The target is a bacterial GIY-YIG domain-containing protein, or possibly a single domain of it.

Target sequence: MNEAILYILYSPLHKAIKIGISDISGRRFASHRTKGWILIKYWHFFERDKARQVESIVLNTLRQRHGHFLDKADMPQNGYTETFDASKITRRALIRMVNKAIKES

The site spans a helical patch (F29, A30, R33, T34), the neighboring loop (I24 to G26), strand residues (I5, L39, K41 to H44) and E3 near the N-terminus. The binder is a 118-residue nanobody, numbered sequentially along its chain rather than by an antibody scheme.

Starting binder: QVQLVESGGGLVQAGGSLRLSCAASRSTFSILLMGWYRQAPGKQRELVADIFSGGLTGYADSVKGRFTIARDNAKNTAYLQMNSLKPEDTAVYYCNALFRRPGGLQLWGQGTQVTVSS

The predicted pose of the binder on its target:
């Protein structure tokens, strides 16, 4: 059970985009779905540690450029530090960053 | 190439039941997540129910207790049992599948009309 998915979600309510990781049981991904987050893209990894490396590379780049967008009051289910203003970063740009990080990992 | 083939829709009176099926054709990749979204005229497509390969289910609040999703992993098929149907369940229901593939693969079915008359 070392597999994971890395996902990009969009919230129409918050106008926010986020990146995250879930195991293949889907529990963490499911919790975001119940709060209205829409799946944009996912990647399957046979090794969770590689998914974490990719996520870390992308998050470090995004946080240096943008900071996180939502706070705990906006997103009490956790993961708010991994959210970004969708008007400042497009889903395509985020997908390209993930794909680049995969190639470099 | 992989296709999702949907069946089981139709016209039913309120209080009735329907069972939707969605079968994936040949694939070298197993399916992580199968489910249904629905779209009524003038509305955005919304999640109805989904099920991961390990059995974790998710349901929209509007269908909890009335709809049940199940899957047969050997047949790459999911089933949505819809009981106690209401006119507000009227929509086109789209099967969705996420595959266990490194670059990801998400497919949609062609859509199945469900009409619930009062």
């Amino acid at each position: 059970m070392n597999e994971a998915i890395l996902y990009i979600l969009y919230s129409p309510l918050h106008k926010a985009i986020k990146i995250g990781i879930s195991d293949i049981s889907g529990r963490r991904f499911a919790s975001h779905r119940t709060k209205g987050w829409i799946l944009i893209k996912y990647w399957h990894f046979f090794e969770r540690d590689k998914a974490r490396q990719v996520e870390s590379i992308v998050l470090n780049t995004l946080r240096q450029r943008h900071g996180h967008f939502l706070d705990k009051a906006d997103m009490p289910q956790n993961g708010y530090t991994e959210t970004f203003d969708a008007s400042k970063i497009t889903r395509r740009a985020l997908i390209r960053m993930v794909n680049k990080a995969i190639k470099e990992s | 190439q992989v296709q999702l083939v949907e069946s089981g829709g139709g016209l039913v009176q309120a209080g009735g039941s329907l069972r939707l099926s969605c079968a994936a054709s040949r694939s070298t990749f197993s399916i992580l997540l199968m489910g249904w979204y629905r779209q009524a005229p003038g509305k955005q497509r919304e999640l109805v129910a989904d099920i991961f390969s390990g059995g974790l289910t998710g349901y929209a609040d509007s269908v909890k207790g009335r709809f049940t999703i199940a899957r047969d992993n050997a047949k790459n098929t999911a089933y949505l049992q819809m009981n106690s149907l209401k006119p507000e369940d009227t929509a086109v229901y789209y099967c969705n599948a996420l595959f266990r593939r490194p670059g990801g693969l998400q497919l949609w079915g062609q859509g199945t009309q469900v009409t619930v008359s009062s």

All structures and effects on binding here are a model's informed guesses, not measurements. Each variant is built on and compared with the baseline, the best design so far.

Does D50->T damage the interface?

Prediction: Yes, binding likely suffers badly. The binder's D50, in CDR2, lies against target R33 and forms a salt bridge with it. With threonine, which is short and uncharged, the model finds no reliable pose, suggesting that this charge pair anchors the complex.

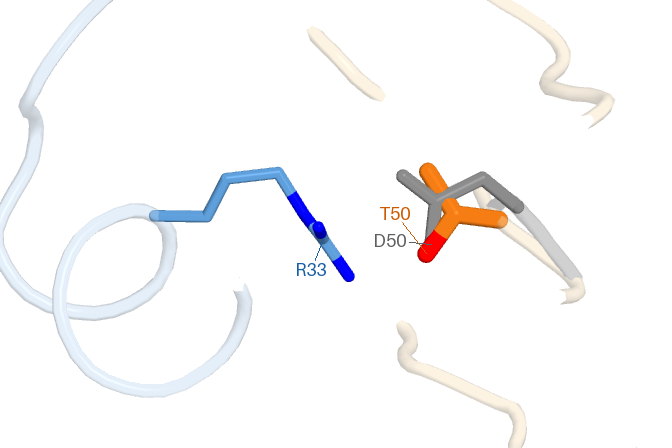
D50->T laid onto the baseline's pose near target R33, with the old side chain gray, the new one orange and target residues blue. In every panel, a dashed line is a polar contact in that particular model; the description keeps to bonds found in a majority of the models.

If you try L32->G + R100->L, what outcome would you anticipate?

Prediction: A steep decline. In the baseline, CDR1's L32 rests on target I24, while CDR3's R100 pairs with target E3 and leans on H44. The edits remove a hydrophobic side chain and a positive charge, and no convincing complex remains. Either could be responsible.

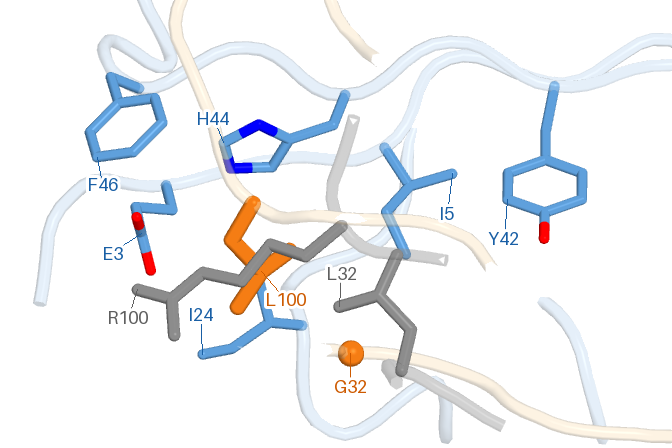
L32->G + R100->L, with target E3, I24 and H44 among the residues shown.

Would L33->F + L98->F make the binder better?

Prediction: Probably not; it looks worse. At CDR1 position 33, phenylalanine turns a glancing touch on target F29 into real packing. At CDR3 position 98, it keeps leucine's partners, target L39 and Y42. However, the binder's L56 loses target G26, so the bulkier rings may shift the fit.

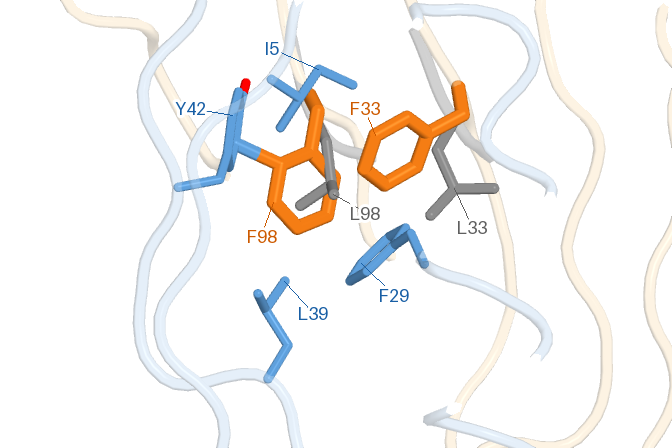
L33->F + L98->F beside target I5, F29, L39 and Y42.

So if I introduce L98->Y + L105->S, does binding go down?

Prediction: Yes, it drops sharply, and the binder has no dependable placement. In the baseline's CDR3, L98 sits against target L39 and Y42, and L105 makes a backbone hydrogen bond to Y42. Tyrosine may crowd that hydrophobic patch, or serine may support the loop less well.

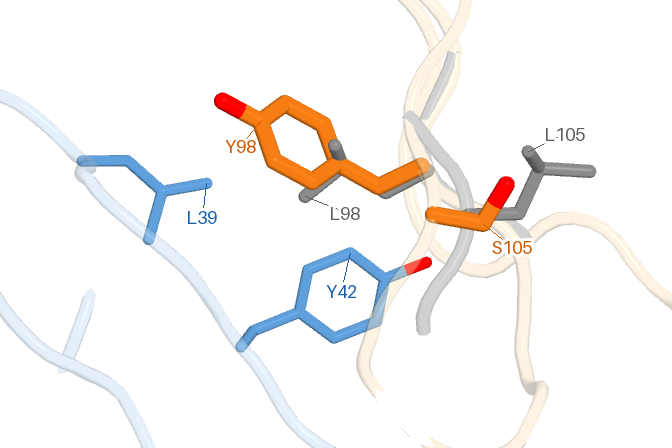
L98->Y + L105->S laid onto the baseline's pose near target L39 and Y42.

Does the L56->N + G58->L variant still hold onto the target as well as before?

Prediction: Yes, and even better. At CDR2 position 56, asparagine trades packing on target G26 for a hydrogen bond to the backbone of S25. At position 58, glycine only grazes target R33, whereas leucine covers A30, R33 and T34. A polar group for the loop and a nonpolar one for the helix could both help. This becomes the baseline.

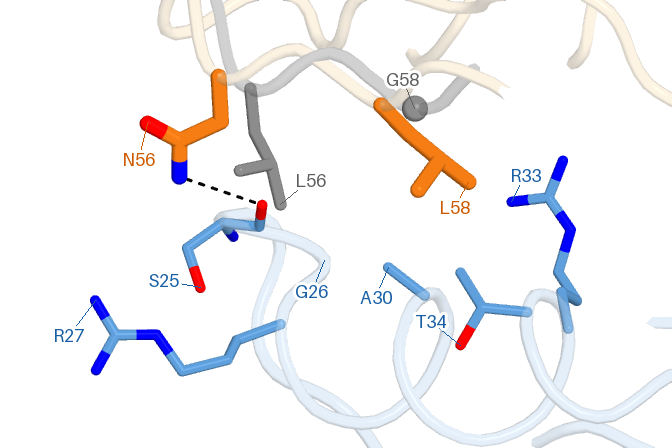
L56->N + G58->L with target S25, G26, A30, R33 and T34.

Is it correct to say that P102->Y + G104->D outperforms the baseline?

Prediction: Incorrect; it falls far short. In CDR3, P102 brushes target W43 and H44, and G104 brushes Y42. The new tyrosine lies on target F45 and F46, while the aspartate contacts K41 and Y42, forming a salt bridge with K41. Yet the binder's G103 loses its backbone hydrogen bond to K41. Replacing rigid proline and flexible glycine may distort the loop.

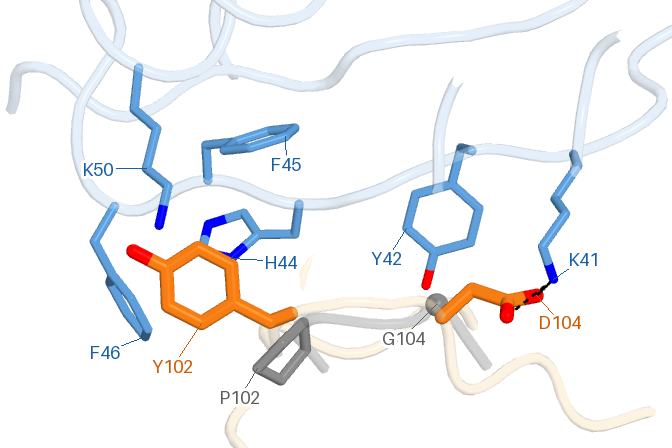
P102->Y + G104->D near target K41, Y42, F45 and F46.

Can you tell me whether R100->A harms the interface?

Prediction: Yes, binding likely suffers. Alanine still touches target H44 but cannot make arginine's salt bridge with E3. That charge pair appears useful, though the binder can dock without it.

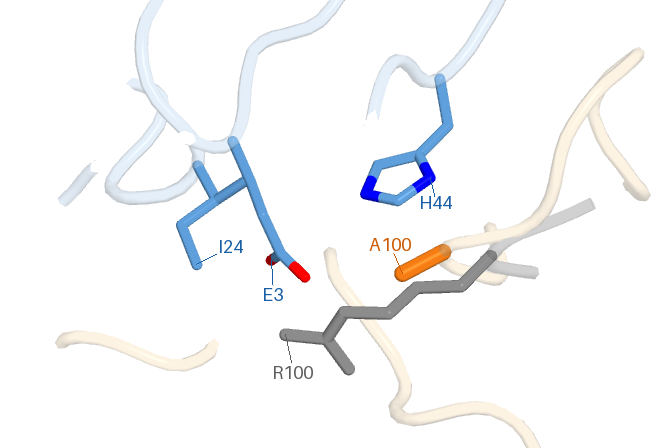
R100->A with target E3, I24 and H44.

What would you expect from L98->E?

Prediction: A large decline, with no trustworthy pose. The baseline's L98 nestles among target F29, L39 and Y42. Burying a carboxylate among these largely nonpolar side chains is probably too costly.

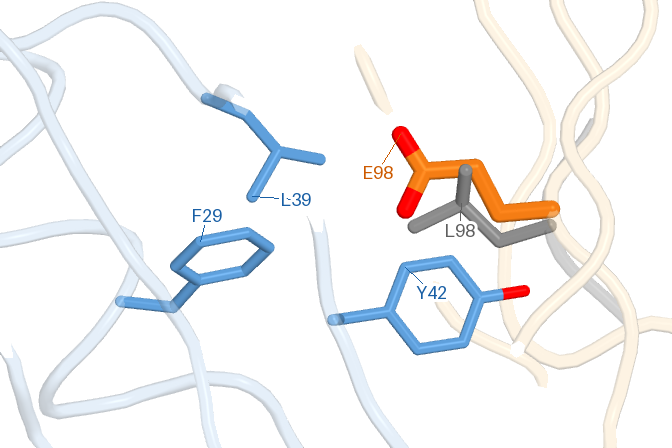
L98->E among target F29, L39 and Y42.

Would L32->G + F52->L improve the binder?

Prediction: Probably not; it looks much worse, and the model cannot settle on a complex. The binder's L32 normally meets target I24, and CDR2's F52 spreads over S25, G26 and F29. Shrinking both plausibly leaves too little surface against the target's loop and helix.

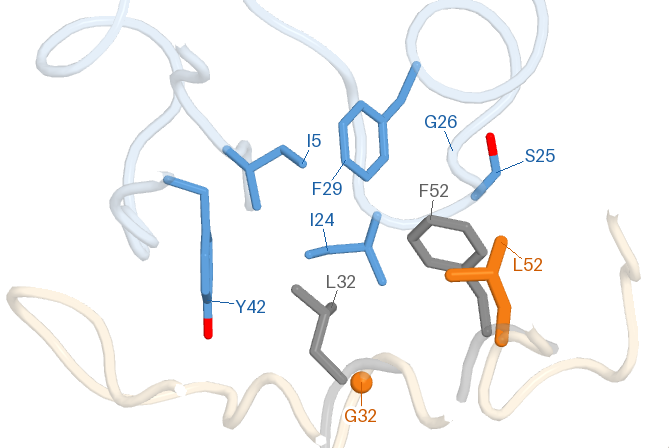
L32->G + F52->L near target I24, S25, G26 and F29.

If I introduce R101->A, does binding go down?

Prediction: No, it goes up. This CDR3 position only skims target H44, before and after, so contacts do not explain the gain. Shedding an unpaired positive charge near a target rich in lysine and arginine might help. The edit joins the baseline.

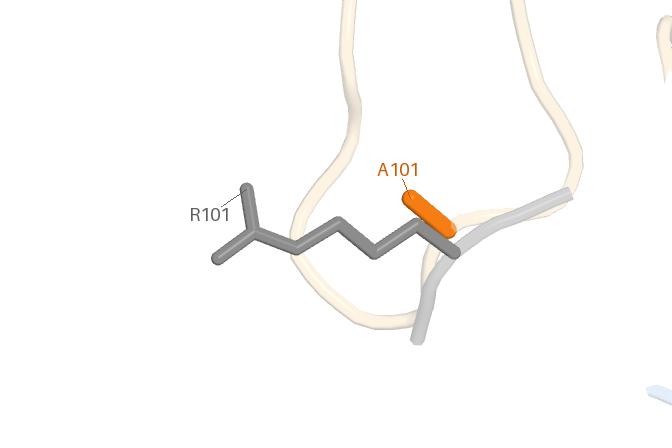
R101->A, with no target residue close enough to be drawn.

Does the F52->L + F99->A variant hold on as well as before?

Prediction: No, it holds on far less well. Leucine at 52 keeps target S25 and G26 but no longer reaches F29. Alanine at CDR3 position 99 retains the backbone hydrogen bond to target Y42. The binder also loses packing of N56 on target S25 and of R100 on E3. The two edits' shares of the damage cannot be separated.

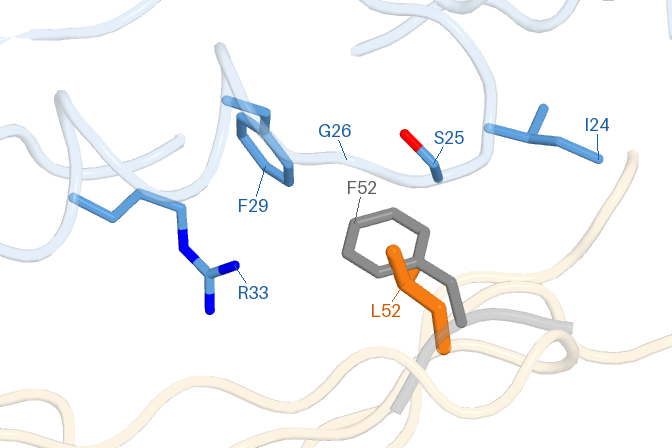
The F52->L edit with target I24, S25, G26, F29 and R33.

Is it correct that F99->I outperforms the baseline?

Prediction: Incorrect; it underperforms by a wide margin. The backbone bond to target Y42 survives, and the binder's L58 gains contact with R33. However, three binder residues lose packing: framework L47 on target R33, L98 on F29 and R100 on E3. Phenylalanine may therefore be shaping CDR3 and positioning the binder as a whole.

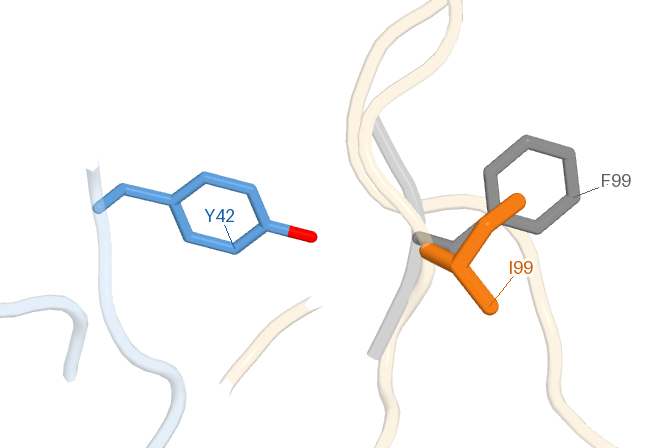
F99->I beside target Y42.

Does L32->F + L105->D damage the interface?

Prediction: Yes, binding likely suffers greatly. Position 32 moves from target I24 to I5 and Y42. Position 105 exchanges its backbone hydrogen bond to Y42 for a salt bridge with K41. The binder's Q106 gains packing and a hydrogen bond to the backbone of target L39, while N56 loses packing on S25. The new contacts may come at the price of a displaced CDR3.

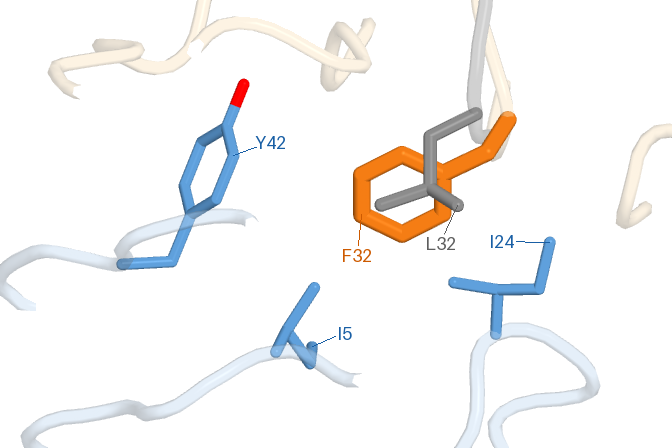
The L32->F edit with target I5, I24 and Y42.

If you try F99->V, what would you anticipate?

Prediction: A severe decline. Again the backbone bond to target Y42 persists, but the binder's framework loosens from target R33: Y37 loses its hydrogen bond and L47 its packing. Like isoleucine, valine seems a poor stand-in for the aromatic ring.

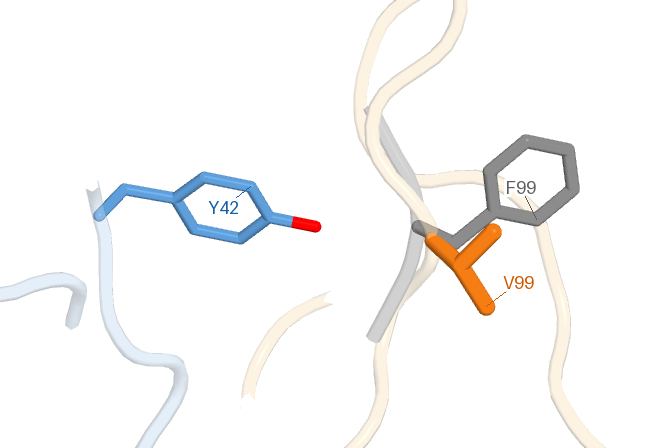
F99->V beside target Y42.

Would L58->A + G103->D make the binder better?

Prediction: Probably, yes. Alanine at 58 gives up leucine's packing on target A30 and T34, keeping only a light touch on A30. Aspartate at CDR3 position 103 preserves the backbone hydrogen bond to target K41 and adds a salt bridge to it. The binder's F52 also reaches target I24, and P102 forms a backbone-to-backbone hydrogen bond with H44. The added charge pair is a plausible cause, though neither edit is tested alone. Both enter the baseline.

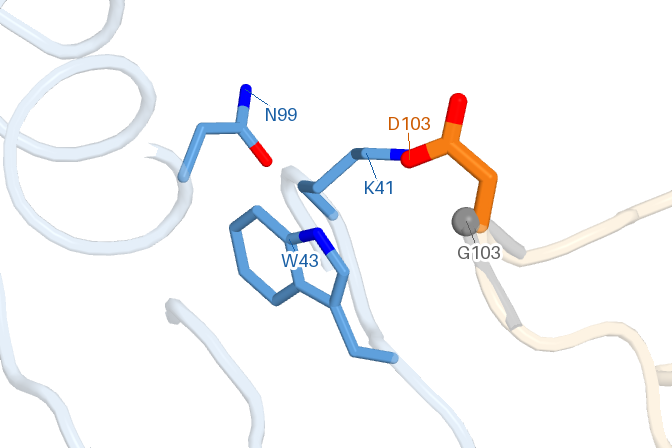
The G103->D edit with target K41, W43 and N99.

So if I introduce L98->R + R100->Q, does binding go down?

Prediction: Yes, it drops steeply, leaving no credible pose. The binder's L98 normally fills the patch formed by target F29, L39 and Y42, while R100 contacts E3 and H44. The edits put a charge into that patch and remove the one that pairs with E3; both changes are probably unfavorable.

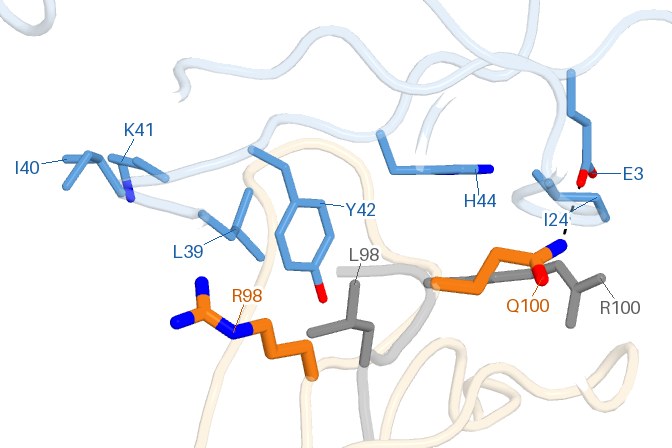
L98->R + R100->Q near target E3, L39, Y42 and H44.

The best design overall carries L56->N + G58->A + R101->A + G103->D. It has a confidently modelled interface and is predicted to bind far better than the starting nanobody.

Final binder: QVQLVESGGGLVQAGGSLRLSCAASRSTFSILLMGWYRQAPGKQRELVADIFSGGNTAYADSVKGRFTIARDNAKNTAYLQMNSLKPEDTAVYYCNALFRAPDGLQLWGQGTQVTVSS

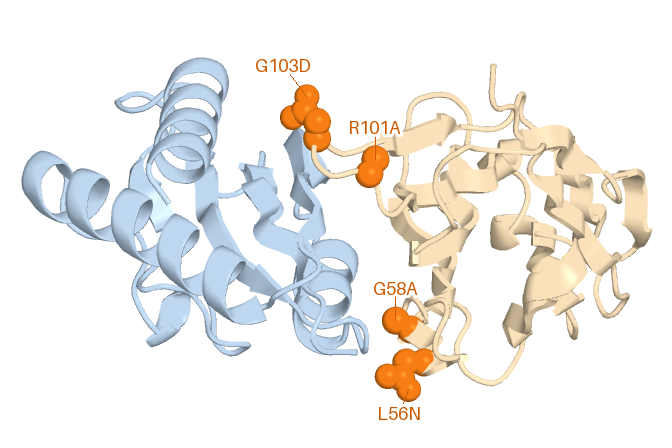
The final complex, with the target pale blue, the binder pale orange and side chains that differ from the start as orange spheres.

What does this target want from a binder?

The predictions favor three charge pairs: binder D50 with target R33, R100 with E3, and D103 with K41. Between them, they favor leucine at binder position 98 against target F29, L39 and Y42, and phenylalanine at 52 across I24 to G26 and F29, although F52 is only ever edited in pairs. Binder Y37 and L47 support target R33, N56 bonds to the backbone of S25, and alanine suffices at 58 and 101.

They also favor a CDR3 that keeps its backbone hydrogen bonds, from F99 and L105 to target Y42, from D103 to K41 and from P102 to H44, with phenylalanine retained at 99. They disfavor charged or bulkier residues at 98, smaller aliphatic ones at 99, and loss of the charges at 50 and 100. Every variant that replaces L32 also fares poorly, though always alongside another edit. A salt bridge to target K41 appears to help only when the loop's backbone bonds stay intact.